The starting design is a 120-residue nanobody (VHH) directed at a DUF4156 domain-containing protein from Polynucleobacter. The target sequence shown may be a single domain of that protein.

Target sequence: MKSSSYRYIICLGFLLSACSTPPSQFGVYQQSDGTIGVHSPKDAKEDEAQEMALAECKKLGKRTVTIIDSRKTVNDRFPMTYNYLCR

Starting design: QVQLVESGGALVQPGGSLRLSCAASGRVTSISRARWYRQAPGKEREWVAYIRFSDDIALYEDSVKGRFTISRDDARNTVYLQMNSLKPEDTAVYYCAALIRIGRDLTLYWGQGTQVTVSS

Predicted complex (target, then binder):
């Protein structure tokens, strides 16, 4: 993905596979205890969410992200929420 | 400690082919995703190709579709870029980047690059 051009990568092929979920579809936030929370859209994989968290970690000068936990939600838009630690 | 090392860059004539390799060394549980980037002189680095190791889904930048193929070898912790029908516009330093998992940790690593030159 180009960092200077925030554009969606269109998946090739007949069936719409989640080759890359657009970054704008995630909710990414720093929590009060210093961890990173990620609200993950329906079709995103956890690996995609962890990558979003790593991007936040890099803003804090860290290049490693550790998954702490995951939770299912009742929110149809964000069925999964993940928590991460930047190190 | 983990390192990514690219190799295979060379001088080739237009229409030629090259295969680039990107090998991860050290303790690696798995590679999650890998990307190739390239940077031509005086230009910003641009994305070229992506692969997700879990299911081999691959994506390509429009100008390389049909000419470049990204692939992987899990046993060797290596990512490849097969480049066919090379054009002078493909001249650049090619970089590999990979998200590498060690236990619960996911860390982004970059290689140092390999030079590809396409000229007659």
């Amino acid at each position: 993905m180009k960092s200077s051009s925030y554009r969606y990568i269109i998946c090739l092929g007949f069936l719409l596979s989640a080759c890359s979920t657009p970054p704008s579809q995630f909710g990414v936030y720093q929590q009060s205890d210093g961890t990173i929370g990620v609200h993950s859209p329906k079709d995103a994989k956890e690996d995609e969410a962890q990558e979003m968290a790593l991007a936040e970690c890099k803003k804090l000068g860290k290049r490693t992200v550790t998954i702490i936990d995951s939770r299912k939600t009742v929110n149809d838009r964000f069925p999964m929420t993940y928590n991460y630690l930047c190190r | 400690q983990v390192q990514l090392v690219e190799s295979g860059g060379a001088l080739v004539q237009p229409g030629g082919s090259l295969r680039l390799s990107c090998a991860a060394s050290g303790r690696v549980t798995s590679i999650s995703r890998a990307r190739w980037y390239r940077q031509a002189p005086g230009k910003e680095r641009e994305w070229v190709a992506y692969i997700r190791f879990s299911d081999d889904i691959a994506l390509y930048e429009d100008s390389v579709k049909g000419r470049f193929t990204i692939s992987r070898d899990d046993a060797r912790n290596t990512v490849y870029l097969q480049m066919n029908s090379l054009k002078p516009e493909d001249t650049a330093v090619y970089y590999c980047a990979a998200l590498i998992r060690i236990g619960r940790d996911l860390t982004l690593y970059w290689g140092q690059g390999t030079q590809v030159t396409v000229s007659s």

All structures and binding changes here are computed predictions, not measurements. Residues are numbered sequentially along each chain, not by an antibody scheme.

The nanobody sits against a target helix and a neighboring strand. In CDR3, binder R104 and L106 pair backbone to backbone with target I67 and V65. Binder D105 forms a salt bridge with target R87, T107 hydrogen-bonds to target T64, and L108 rests against target K58.

On the helix, target D47 meets binder S32, R33 and R101, while target E51 meets binder R33, R35 and L99. In CDR2, binder R52 and L59 reach target A18 and C11, respectively. This design is the first running best.

## Round 1: R33H

Relative to the running best, R33H is predicted to strongly disfavor complex formation. Binder R33, in CDR1, lies against target D47 and E48 and forms a salt bridge with E51. With histidine, the nanobody cannot be placed reliably. Histidine is shorter and mostly neutral, so it probably lacks the reach and charge that suit this acidic patch. R33 stays.

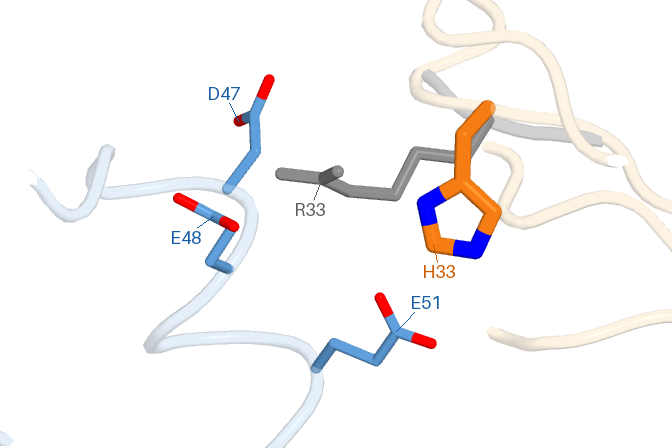
R33H overlaid on the earlier pose, with the old side chain in gray, the new one in orange, and target D47, E48 and E51 in blue. Each close-up shows one of several predicted models, with close polar atoms joined by dashes; a bond that most other predictions lack is treated as absent in the text.

## Round 2: L108H

If L108H is tested, it is expected to come out far ahead of the running best. The CDR3 leucine leans on target K58, whereas the histidine variant hydrogen-bonds to target R63, backbone to backbone. The nanobody also shifts: binder S32 and L106 gain contact with target E51, and the R104 backbone bonds to target Q50. Binder R35 loses its salt bridge to target E51, and R33 comes away from target D47.

Longer backbone pairing along the strand plausibly explains the gain, with the histidine side chain perhaps helping indirectly by letting the loop settle differently. L108H is carried forward.

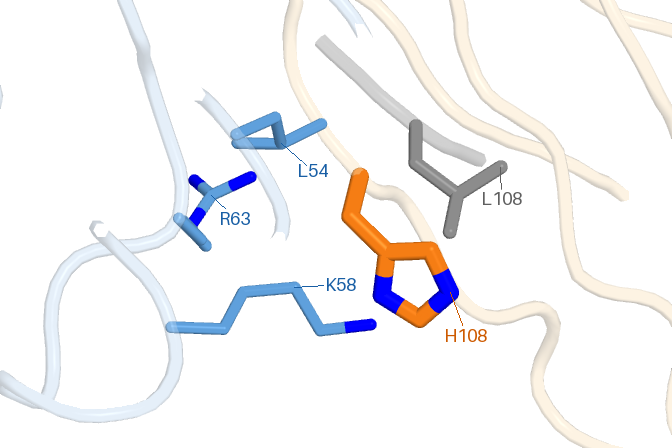
L108H beside target L54, K58 and R63.

## Round 3: L106Y/T107G

Against the target, the L106Y/T107G variant is predicted to perform far worse than the running best. Binder L106 nestles among target Q50, E51 and L54, while T107 lies along target R63 and T64 and hydrogen-bonds to the latter. The variant has no dependable binding geometry. Tyrosine may crowd the helix, and glycine removes a side chain while loosening the backbone, but this round cannot separate the effects. Neither substitution is kept.

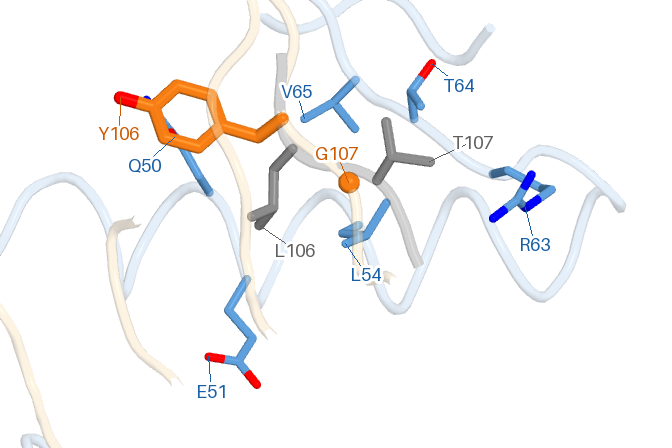
L106Y/T107G with target Q50, E51, L54, R63, T64 and V65.

## Round 4: D56I

The predicted affinity with D56I trails that of the running best. Neither aspartate nor isoleucine at this CDR2 position keeps a consistent contact with the target, so direct contacts do not explain the loss. The pose moves, which may reflect an indirect effect of putting a branched, hydrophobic residue in the loop. D56 is retained.

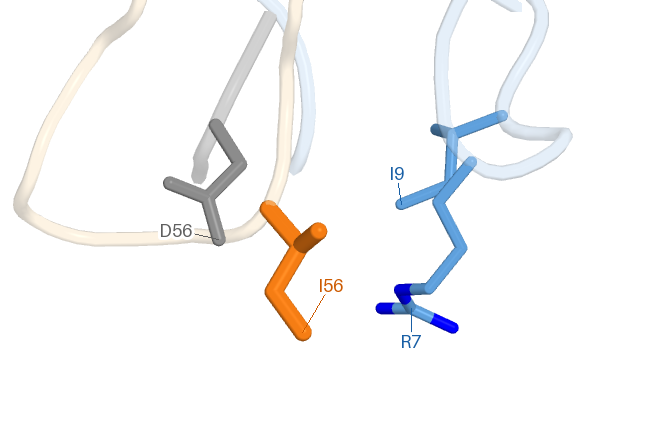
D56I shown with target R7 and I9.

## Round 5: T107D/Y109N

Our read on T107D/Y109N is a large predicted loss in affinity. In the running best, both CDR3 residues lie against target R63, and binder T107 also hydrogen-bonds to target T64. No convincing complex emerges for the variant. A negative charge near an arginine can be favorable, but here it probably does not make up for the lost threonine contacts, the lost aromatic ring, or both. The pair is dropped.

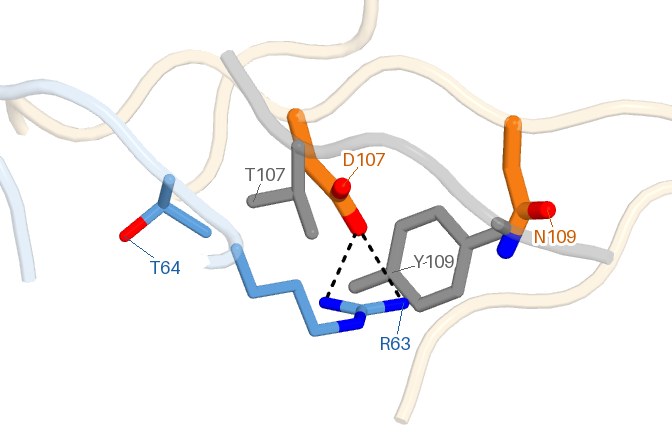
T107D/Y109N next to target R63 and T64.

## Round 6: R52K/I57Y

For the R52K/I57Y variant, we'd expect binding on par with the running best's. In CDR2, R52 only grazes target S20, whereas lysine hydrogen-bonds to it. Binder I57 has no regular partner, but tyrosine lies against target Y8, and the shifted pose brings binder Y37 onto target M1. These added contacts near the target's N-terminus seem to offer little net benefit, and the running best is unchanged.

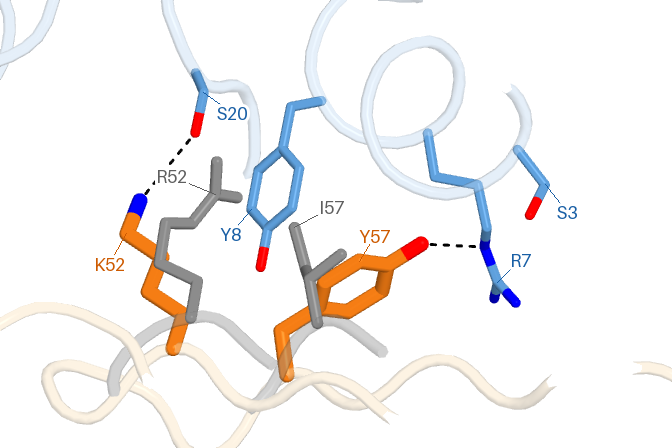
R52K/I57Y with target S3, R7, Y8 and S20.

## Round 7: R104H/H108E

Compared with the running best, R104H/H108E is predicted to disfavor complex formation. Binder R104 lies along target T66 and I67 and hydrogen-bonds to the I67 backbone. Histidine still touches I67 and keeps the backbone bond to target Q50, but loses the T66 contact and the hydrogen bonds to I67.

Binder E108 preserves the backbone bonding to target R63 and adds a salt bridge with target K58. The likely reading is that this charge pair cannot offset frayed pairing at the other end of the strand, although neither substitution is isolated. Both are set aside.

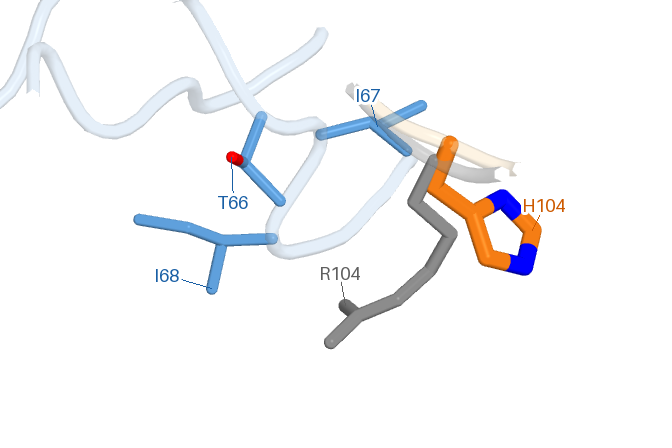
R104H beside target T66, I67 and I68.

## Round 8: L106Y

Tested alone, L106Y is expected to come out behind the running best. Tyrosine keeps the backbone bond to target V65 and the contact with Q50, but trades E51 and L54 for I67. The nanobody moves, bringing binder R33 to target Q50 and binder R52 and S54 to target D47. Meanwhile, binder S32 and L99 lose contacts with target E51, and R101 loses its hydrogen bond to target Q50.

The ring seems too bulky for the leucine's niche. The loss is milder than in round 3, suggesting that T107G adds damage there. L106 stays.

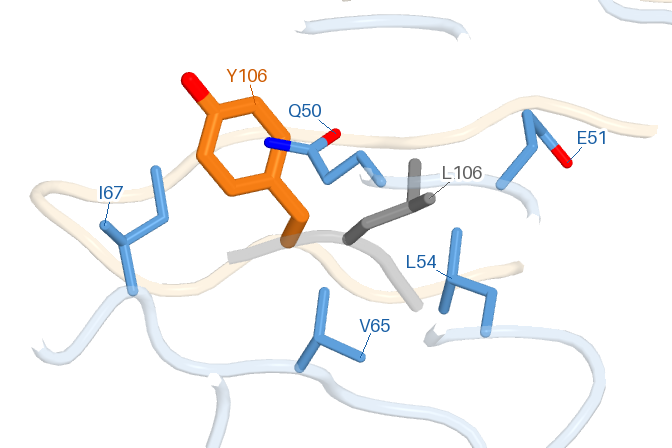
L106Y among target Q50, E51, L54, V65 and I67.

## Round 9: L106Q

The L106Q variant is computed to perform far worse against the target than the running best. Where leucine fits against target Q50, E51 and L54, glutamine leaves the complex without a well-defined arrangement. Glutamine is similar in size but polar. Together with the tyrosine result, this suggests that the position needs both hydrophobicity and a compact shape. The substitution is not kept.

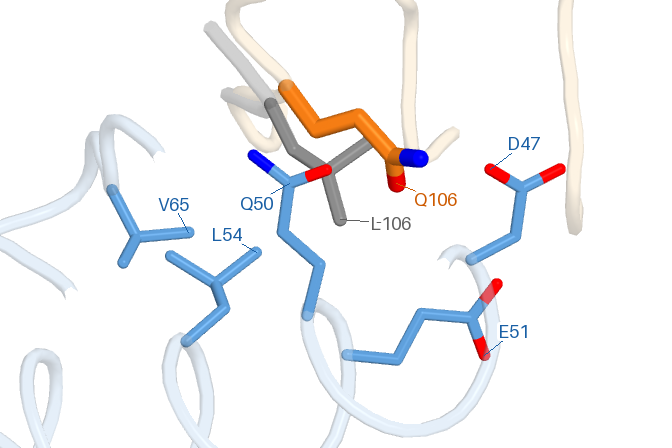
L106Q overlaid on the earlier pose, with target D47, Q50, E51, L54 and V65.

## Round 10: L99T/R101L

The modelled affinity conferred by L99T/R101L exceeds that of the running best. In CDR3, L99 simply rests on target E51, while threonine keeps that contact, adds a hydrogen bond to it and touches target L54. Binder R101 gives up its salt bridge with target D47 and its hydrogen bond to Q50, leaving a leucine that just brushes Q50. As the pose adjusts, binder R33 switches its salt bridge from target E51 to D47.

Both acidic residues thus keep polar partners, possibly in a better arrangement, though the gain cannot be assigned to either substitution alone. Both join L108H in the running best.

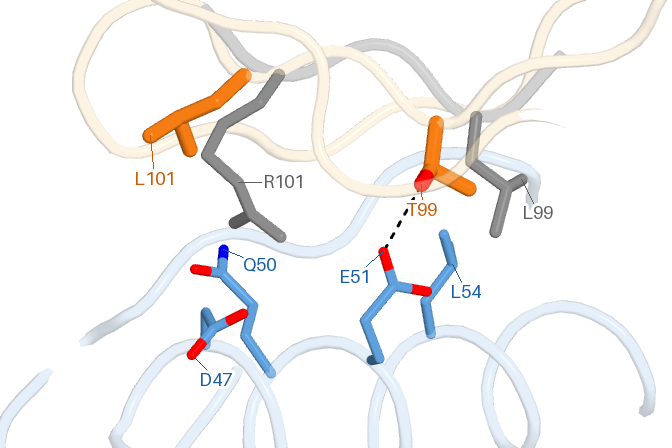
L99T/R101L with target D47, Q50, E51 and L54.

## Round 11: T99R/Y109D

Our read on T99R/Y109D is a steep drop in predicted affinity. Binder T99 hydrogen-bonds to target E51 and sits against L54, while Y109 only skims target R63. The variant finds no reliable docking position, even though each new charge is opposite to that of its target neighbor. Arginine may be too long for the space, or the tyrosine ring may be missed. Neither change is adopted.

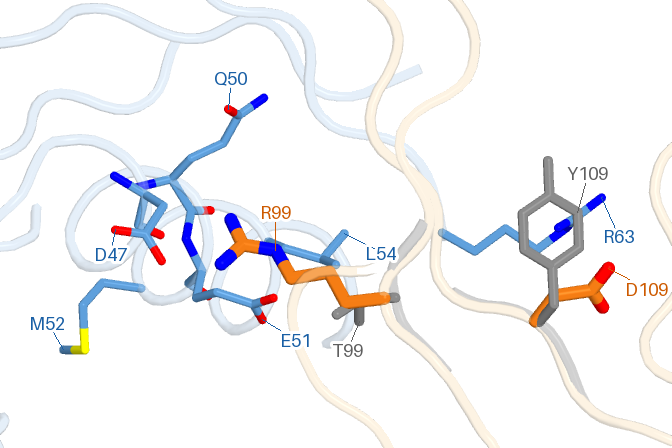
T99R/Y109D overlaid on the earlier pose, with target D47, Q50, E51, M52, L54 and R63.

## Round 12: R104T

Relative to the running best, R104T is predicted to make complex formation much less favorable. Binder R104 stretches over target T66 and I67 while its backbone bonds to I67 and Q50. With threonine, the binding mode becomes uncertain. Histidine in round 7 also fails to preserve these interactions in full, so the long arginine side chain probably helps hold this end of the pairing in place. R104 is retained.

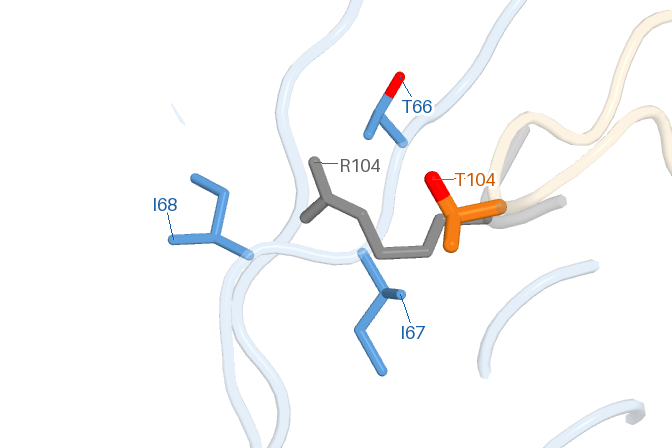
R104T overlaid on the earlier pose, beside target T66, I67 and I68.

## Round 13: L101R/L106G

If L101R/L106G is tested, it is expected to fall far behind the running best. Binder L101 has only a glancing contact with target Q50, whereas L106 fills the space by target Q50, E51 and L54. The variant cannot be positioned with confidence. Since earlier designs dock with R101, removal of the L106 side chain is the likelier main cause, though it is not isolated. Both leucines stay.

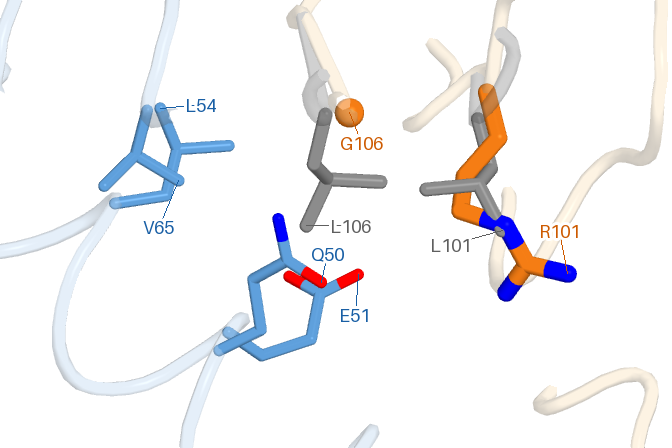
L101R/L106G overlaid on the earlier pose, with target Q50, E51, L54 and V65.

## Round 14: S32T/D105G

Against the target, S32T/D105G is predicted to perform much worse than the running best. Binder S32 hydrogen-bonds to target E51. Binder D105 lies across target T64 and T66, hydrogen-bonds to T66 and forms a salt bridge with R87. No trustworthy pose results for the variant. Glycine cannot supply those side-chain interactions and may loosen CDR3, while threonine's extra methyl could also disturb CDR1. The pair is dropped.

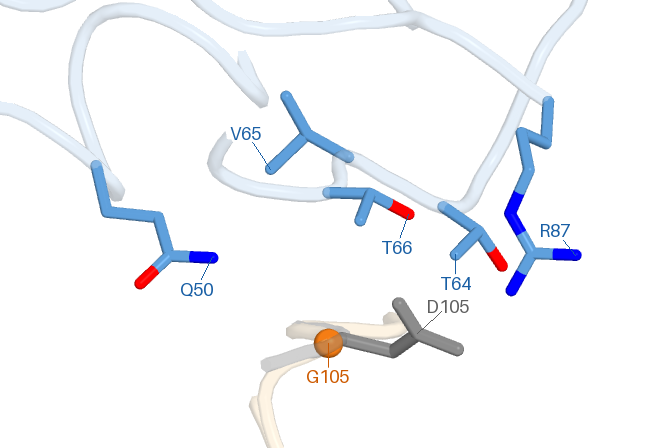
D105G overlaid on the earlier pose, with target Q50, T64, V65, T66 and R87.

## Round 15: Y109E

The computed affinity with Y109E trails that of the running best by a wide margin. Binder Y109 makes only marginal contact with target R63, yet the glutamate variant has no clear placement on the target. The contacts do not account for so large a loss. Asparagine and aspartate here also appear in poorly ranked variants, so the aromatic ring may support the shape of CDR3 itself. Y109 stays.

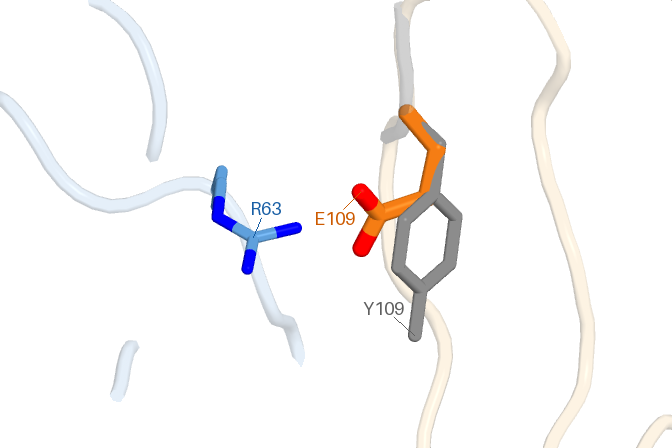
Y109E overlaid on the earlier pose, near target R63.

## Round 16: T99N

For the T99N variant, we'd expect binding about level with the running best's. Despite a shift in pose, asparagine does what threonine does, hydrogen-bonding to target E51 and sitting against E51 and L54. Either small, neutral hydrogen-bond donor appears to suit this position. T99 is retained.

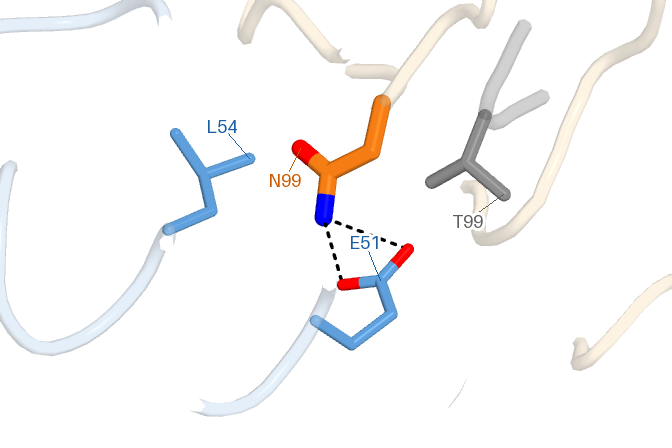
T99N beside target E51 and L54.

## The overall best design

The best design of the series carries L99T/R101L/L108H. It is predicted to bind far better than the starting design, and its modelled interface is moderately confident.

Final design: QVQLVESGGALVQPGGSLRLSCAASGRVTSISRARWYRQAPGKEREWVAYIRFSDDIALYEDSVKGRFTISRDDARNTVYLQMNSLKPEDTAVYYCAATILIGRDLTHYWGQGTQVTVSS

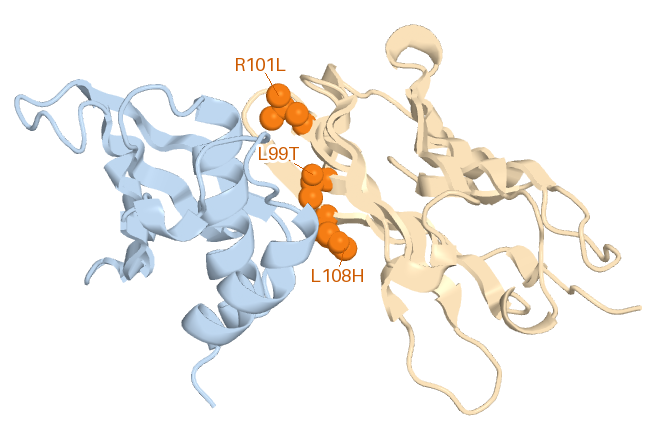
The whole final complex, with the target in pale blue, the binder in pale orange and the side chains that differ from the start as orange spheres.

## What this target wants from a binder

The predictions favor a CDR3 whose residues 104 to 108 run along the target strand, pairing backbones with target I67, V65 and R63. The preferred binder side chains are a long arginine at 104, an aspartate at 105 facing target T66 and R87, a compact hydrophobic leucine at 106, and a threonine at 107 against target T64. At 108, histidine is strongly preferred to leucine.

On the acidic helix, the favored arrangement has binder R33 paired with target D47, and small neutral donors, binder S32 and T99 or N99, bonding to target E51. Leucine at 101 works alongside T99.

The predictions argue against shortening binder R33 or R104, putting a bulky or polar residue at 106, or introducing glycine into the paired segment. They also favor keeping binder Y109 and D56, despite little direct contact. Extra contacts near the target's N-terminus bring no clear benefit, and a new charge pair is unlikely to repay lost backbone pairing or a poorer fit.